The target is ribosomal protein S8 from Oomycota.

Target sequence: MIITDTLSNLFSKIKNGYLAKKSKITQQKSKQSINILNILVREGFIKSYKINSKNQLDIYLKYRKNKAVITEIKRLSKPGKRLYIKNKDLYKKKRGFYIISTSIGILTDLQAKKLNVGGELICKIF

Starting minibinder: QEELEHLKNKKNFDEFMELSEEMLGLEKMKKLFKKLNEEAYPIKIFPNKEKMKRIIEEFIREEKEKEQ

Predicted starting complex, target first:
Amino acid sequence: MIITDTLSNLFSKIKNGYLAKKSKITQQKSKQSINILNILVREGFIKSYKINSKNQLDIYLKYRKNKAVITEIKRLSKPGKRLYIKNKDLYKKKRGFYIISTSIGILTDLQAKKLNVGGELICKIF
Amino acid sequence: QEELEHLKNKKNFDEFMELSEEMLGLEKMKKLFKKLNEEAYPIKIFPNKEKMKRIIEEFIREEKEKEQ
């Protein structure tokens, strides 16, 4: 259970890295983590990431005028309380940035709308 | 500078989405994106339209080989 919850570990490390005002954090590599990081870089929430010589992820945090770019990462679906959303309900939601785990992978709410899929609400980012 | 880079990456990804839908249709587009997610494709694999087309064309080729 703890080993399979790598996304909670990733989110915690990012949050703690920002709180400590670090420029870089290091996380165990996983396919799910890379898919999350690709979204975060593309949306401008982190600066970049790379795979280092120890096959781990070096994640470079992004700041603007000494303030963290990410205000909050709110974990939504949890092991004891799973939250799902159907594709049709994505069109009813207020605007927000959500990351969703779907049958075709980890997507943003916008990607899920375009690909006509729903899934598990992983997190919301401010 | 960093702000411009992420906007370019987002624009390129949106363009890839549109091109994928145009070249493949929705159902095959889903298969492509499932593959990309399973392979955990690194950022910046979509630097221009020519690279995007190559990725999609290679996917088409691979799908034909599976059907034979």

All structures and outcomes described here were computed, and none was measured in an experiment.

## Trial 1: Asn9 and Ile43

Binder Asn9, in helix 1, went to Tyr, and loop residue Ile43 to Tyr. Asn9 had grazed target Arg42, while Ile43 lay against target Asn38, Val41 and Arg42 and hydrogen-bonded to Asn38 through its backbone.

Predicted binding improved, and this became the baseline. Tyr9 rested on Arg42, and Tyr43 traded Arg42 for target Tyr49. The rings probably covered more surface, though their contributions could not be separated.

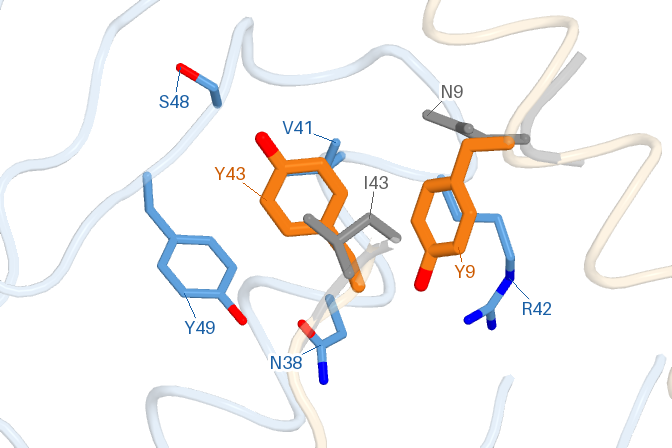
Ile43 to Tyr and Asn9 to Tyr near target Asn38, Val41, Arg42 and Tyr49, with old side chains gray, new ones orange and target residues blue. Each close-up shows one of several predicted models, with close polar atoms joined by dashes; the text counts only contacts that most of the models share.

## Trial 2: Phe33 and Asn37

In helix 2, Phe33 went to Met and Asn37 to Gln. Phe33 had brushed target Ile104. Asn37 had touched target Gly105 and hydrogen-bonded to Asn35 and the Ile106 backbone.

The variant was predicted to bind better and was carried forward. Met33 still only brushed Ile104. Gln37 lost the side-chain bond to Asn35, but kept the others and also lay against Ile106, so its extra reach may have helped. Contacts along helix 1 shifted too.

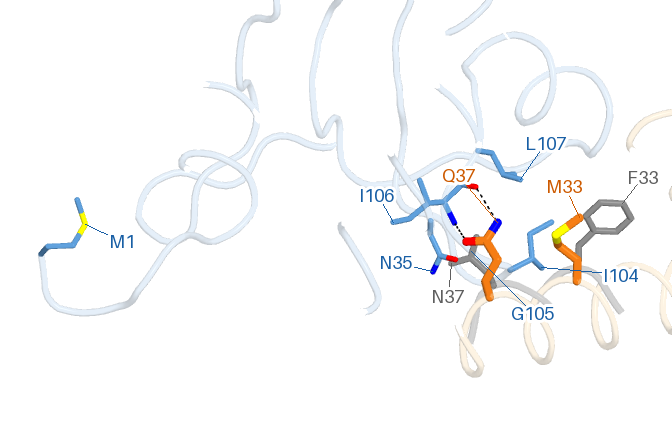
Asn37 to Gln and Phe33 to Met, with target Asn35 and Ile104 through Leu107.

## Trial 3: Glu2 and Tyr43

Glu2, in helix 1 beside target Lys47, went to Arg. Tyr43, lying across target Asn38, Val41, Ser48 and Tyr49, went to Trp.

Predicted binding was greatly reduced, and the baseline stayed. Arg2 came near the positive target Arg64, and Trp43 lost Ser48. Charge repulsion, an ill-fitting ring or both could have been responsible.

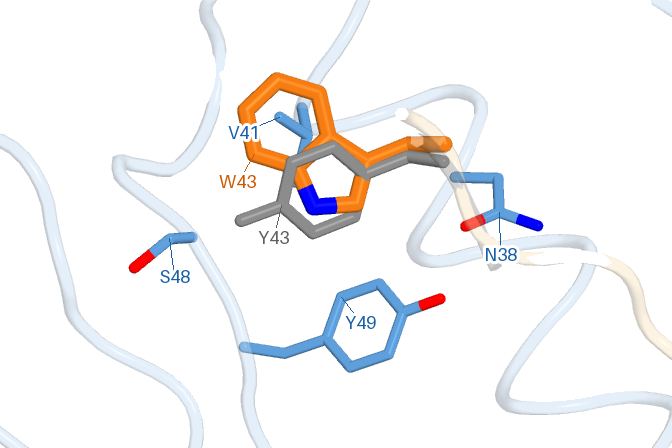
Tyr43 to Trp, with target Asn38, Val41, Ser48 and Tyr49.

## Trial 4: His6, Lys34 and Ala40

The substitutions were His6 to Ser in helix 1, Lys34 to Met in helix 2 and Ala40 to Leu in the loop. His6 had covered target Arg42, Glu43 and Gly44, Lys34 had touched Ile104, and Ala40 had met Lys31 and Ile34.

This design was predicted to bind much worse and was dropped. Met34 and Leu40 kept the same partners, but Ser6 exchanged the histidine's contacts for a hydrogen bond to target Lys62. Losing the ring's coverage was a plausible cause.

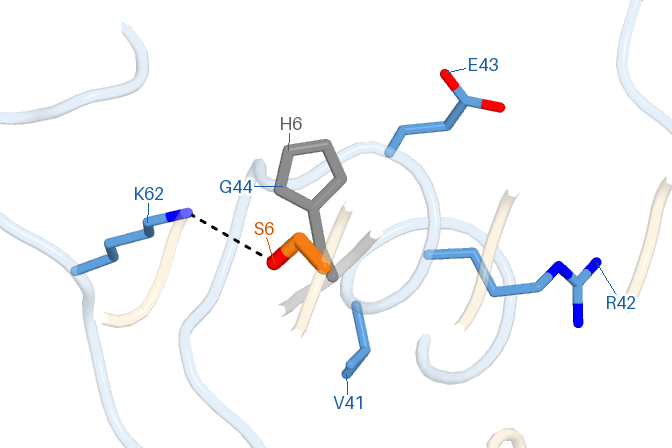
His6 to Ser, with target Arg42, Glu43, Gly44 and Lys62.

## Trial 5: Glu3, Tyr9 and Ala40

Glu3, in helix 1, went to Asp, Tyr9 to Trp and Ala40 to Leu. Glu3 had formed a salt bridge with target Arg64, Tyr9 now touched Val41, and Ala40 sat by Lys31 and Ile34.

Predicted binding was reduced, so none was kept. Asp3 lay against target Lys62 and lost the salt bridge, perhaps being too short. Trp9 only skimmed Arg42, and Leu40 found no new partner.

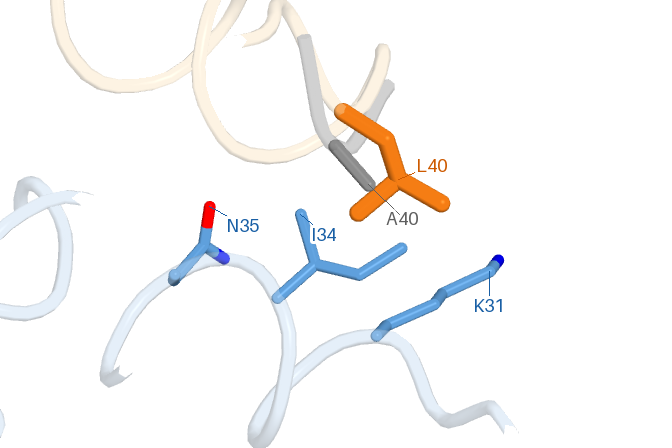
Ala40 to Leu, with target Lys31, Ile34 and Asn35.

## Trial 6: Glu38 and Tyr43

Glu38, in helix 2 and in faint contact with target Lys31, went to Asp. Tyr43, spanning target Asn38, Val41, Ser48 and Tyr49, went to Asn.

The pair was predicted to bind far worse and was discarded. Asp38 made a backbone hydrogen bond to Lys31. Asn43 hydrogen-bonded to target Arg42 but left Val41, Ser48 and Tyr49. The new polar bonds probably could not replace the ring's packing.

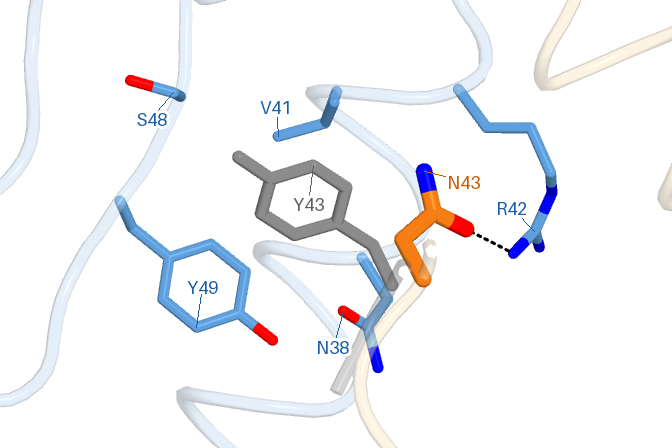
Tyr43 to Asn, with target Asn38, Val41, Arg42, Ser48 and Tyr49.

## Trial 7: Glu3 and Lys10

In helix 1, Glu3 went to Ser and Lys10 to Glu. They had formed salt bridges with target Arg64 and Glu43, respectively.

Predicted binding was sharply reduced, and the baseline held. Ser3 scarcely reached target Lys62, and Glu10 put a negative charge beside Glu43. Removing both bridges while adding repulsion likely explained the loss.

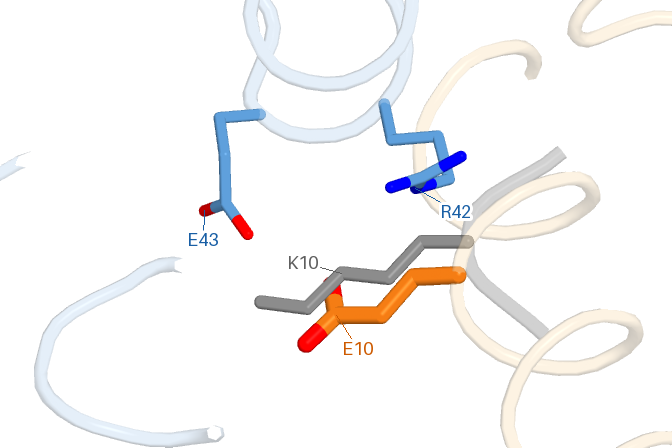
Lys10 to Glu, with target Arg42 and Glu43.

## Trial 8: Met33, Ala40 and Pro42

Met33 went back to Phe, while in the loop Ala40 went to Ser and Pro42 to Asn. Met33 had grazed target Ile104, Ala40 had touched Lys31 and Ile34, and Pro42 had skimmed Asn38 and Tyr49.

Predicted binding improved, giving a new baseline. Phe33 settled against target Ile104 and Leu107, Ser40 kept only Ile34, and Asn42 remained peripheral. Binder Tyr41 gained a hydrogen bond to target Arg42. Better hydrophobic packing or a loop freed from proline may have helped.

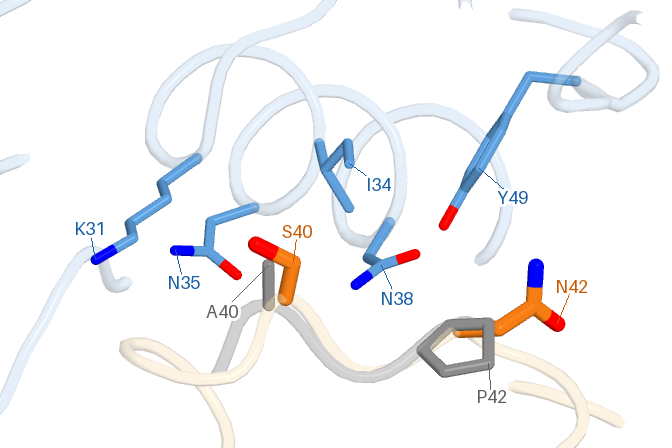
Ala40 to Ser and Pro42 to Asn, with target Lys31, Ile34, Asn38 and Tyr49.

## Trial 9: Phe33 and Lys34

Phe33, against target Ile104 and Leu107, went to Tyr. Lys34, also against Ile104, went to Pro.

The variant was predicted to bind much worse and was set aside. Both residues kept their partners, but binder Gln37 lost its backbone bond to target Asn35. Proline lacks the amide hydrogen needed within a helix and may have distorted helix 2, though the added hydroxyl could also have mattered.

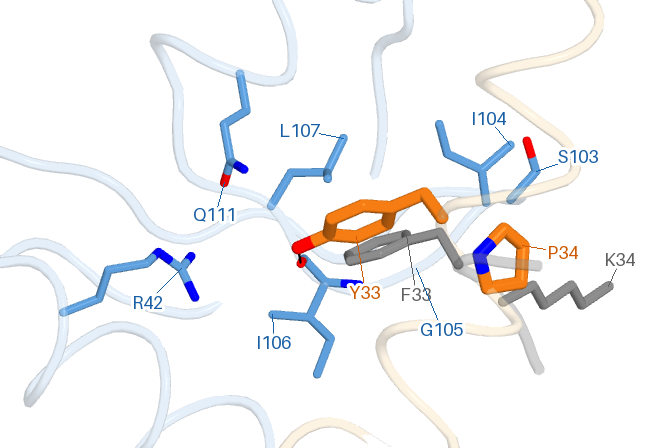
Phe33 to Tyr and Lys34 to Pro, with target Ile104 and Leu107.

## Trial 10: Glu2, Glu3 and Lys10

Glu2, Glu3 and Lys10 each went to Asp. Glu2 had touched target Lys47, and the others had formed salt bridges with Arg64 and Glu43.

Predicted binding was greatly reduced, leaving the baseline unchanged. The binder could not be placed reliably, so new contacts were unknown. Aspartate is short, favors helices poorly and, at position 10, would presumably repel target Glu43.

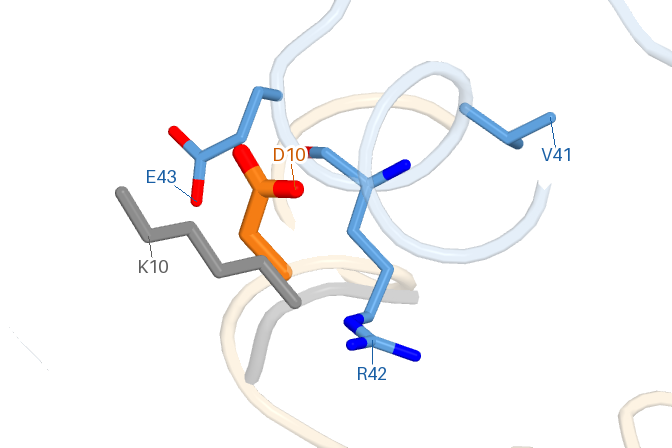
Lys10 to Asp, overlaid on the baseline's pose, with target Val41, Arg42 and Glu43.

## Trial 11: His6 and Tyr41

His6, hydrogen-bonded to the backbone of target Arg42 and Gly44, went to Tyr. Tyr41, which lay on target Asn38 and hydrogen-bonded to Arg42, went to Gln.

The design was predicted to bind far worse and was not kept. Its placement was uncertain. Tyrosine may have been unable to reproduce the histidine's bonds, and glutamine lacked a ring to cover Asn38.

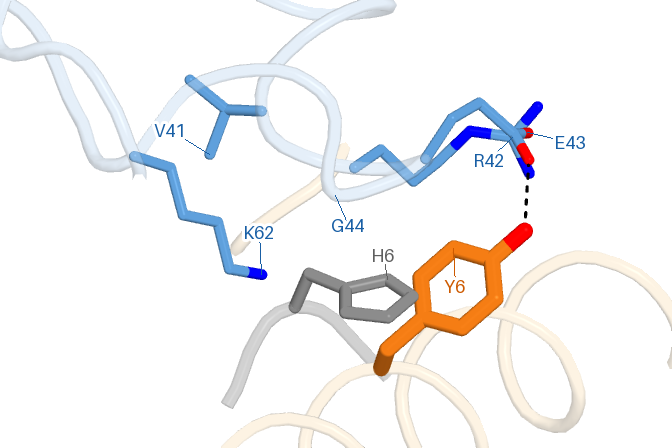
His6 to Tyr, with target Arg42, Glu43 and Gly44.

## Trial 12: Phe13 and Asn42

Phe13, in helix 1 against target Arg42, went to Met. Binder Asn42, lightly touching target Asn38 and Tyr49, went to Gln.

Predicted binding was reduced, and the baseline remained. Met13 still met Arg42 and Gln42 leaned on Tyr49, but binder Phe33 lost target Ile104. The contacts gave no clear explanation, although an aromatic face may suit arginine better.

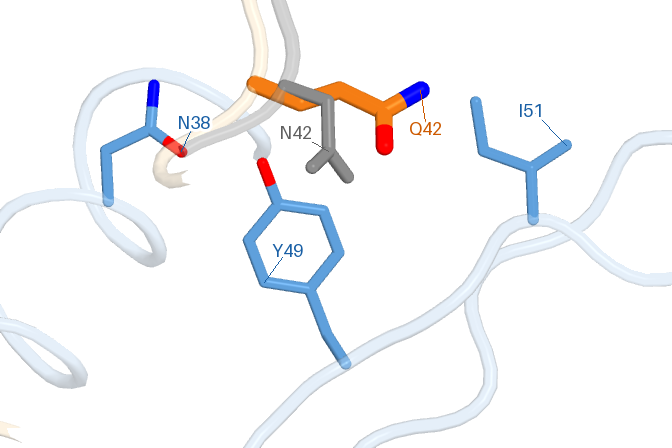
Asn42 to Gln, with target Asn38, Tyr49 and Ile51.

## Trial 13: Glu2 and Asn42

Glu2, beside target Lys47, went to Arg. Asn42, at the fringe of target Asn38 and Tyr49, went to Leu.

The pair was predicted to bind much worse and was dropped. No dependable binding arrangement emerged. As in trial 3, arginine may have been repelled by this positive patch, but it was again not tested alone.

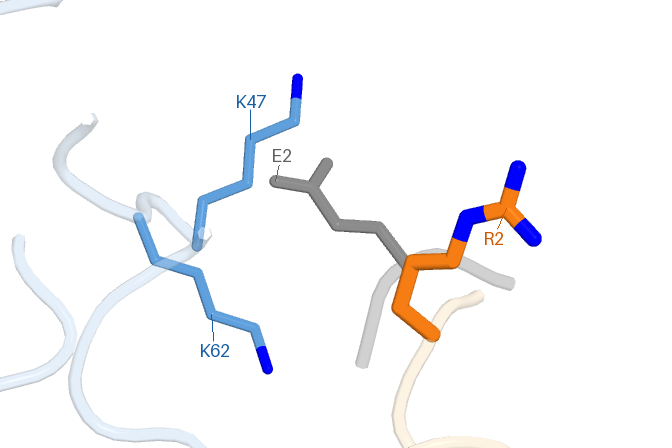
Glu2 to Arg, with target Lys47 and Lys62.

## Trial 14: Glu2 and Gln37

Glu2, next to target Lys47, went to Lys. Gln37, fitted against target Asn35, Gly105 and Ile106, went to Phe.

Predicted binding was sharply reduced, and neither was retained. The modelled complex was too uncertain to interpret. Phenylalanine's side chain cannot hydrogen-bond to the Ile106 backbone, and lysine probably brought an unfavorable charge.

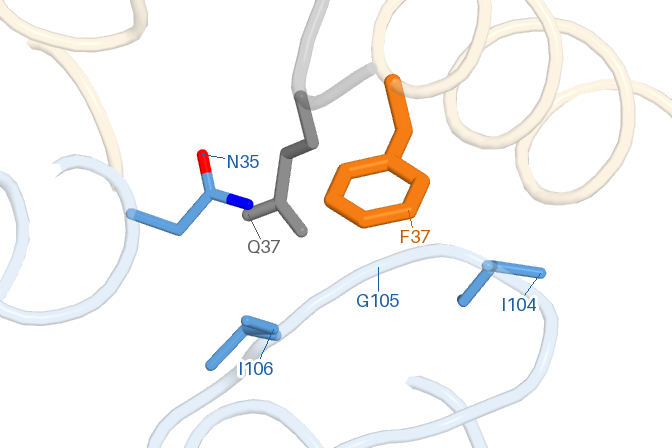
Gln37 to Phe, with target Asn35, Gly105 and Ile106.

## Trial 15: Lys10, Phe13 and Tyr41

Lys10 went to Arg, Phe13 to Leu and Tyr41 to Leu. All had touched target Arg42, with Lys10 also bridging to Glu43 and Tyr41 lying on Asn38.

This variant was predicted to bind far worse and was discarded. It had no reliable placement. Arg10 preserved the charge, so losing the aromatic rings and the tyrosine hydroxyl around Arg42 seemed the likelier cause.

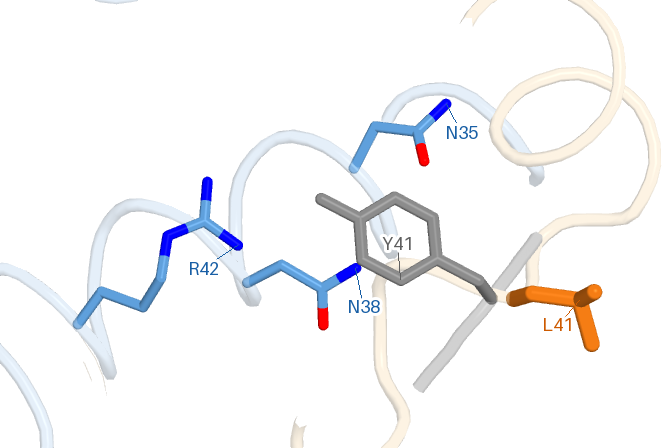
Tyr41 to Leu, overlaid on the baseline's pose, with target Asn35, Asn38 and Arg42.

## Trial 16: Phe13 and Gln37

Phe13, on target Arg42, went to Leu. Gln37, against target Asn35, Gly105 and Ile106, returned to Asn.

Predicted binding was greatly reduced, and the baseline stood. Leu13 still touched Arg42. Asn37 regained its side-chain bond to Asn35 and kept its bond to Ile106, but no longer nestled against either, and binder Phe33 lost target Ile104. The smaller side chains probably fitted less snugly.

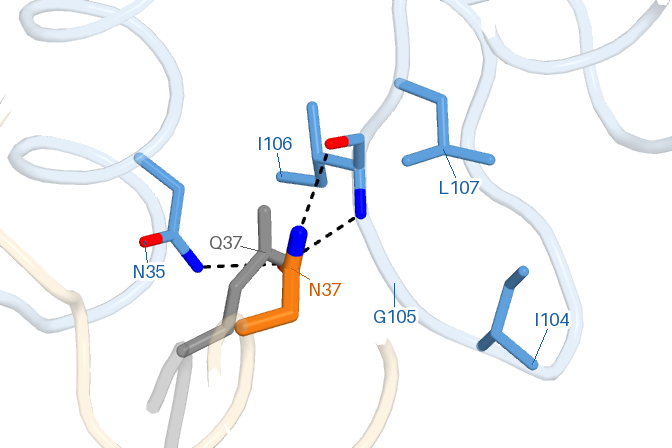
Gln37 to Asn, with target Asn35, Ile104, Gly105 and Ile106.

## The best design

The trial 8 design was best overall, with a confidently modelled interface, and was predicted to bind far better than the start. It carried Asn9 to Tyr, Asn37 to Gln, Ala40 to Ser, Pro42 to Asn and Ile43 to Tyr.

Final sequence: QEELEHLKYKKNFDEFMELSEEMLGLEKMKKLFKKLQEESYNYKIFPNKEKMKRIIEEFIREEKEKEQ

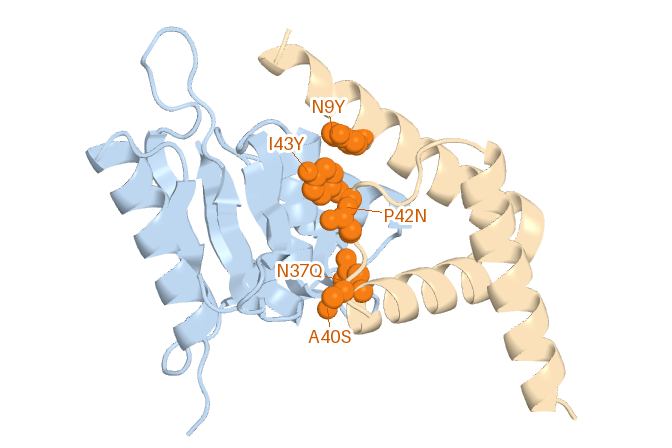
The final complex, with the target pale blue, the binder pale orange and side chains differing from the start as orange spheres.

## What the predictions favor

Because substitutions always came in groups, these preferences are inferences. In helix 1, the predictions favor glutamates at positions 2 and 3 facing target Lys47 and Arg64, His6 bonded to the target backbone, Lys10 paired with target Glu43, and Phe13 on target Arg42.

In helix 2, they favor Phe33 against target Ile104 and Leu107, and Gln37 reaching Ile106. In the loop, they favor a small residue at 40, Tyr41 between target Asn38 and Arg42, and Tyr43 across Val41, Ser48 and Tyr49.

They argue against positive charge at binder position 2, shorter side chains at 3, negative charge at 10, proline within helix 2, and replacing the rings at 6, 13, 41 or 43, even with larger ones at 6 or 43.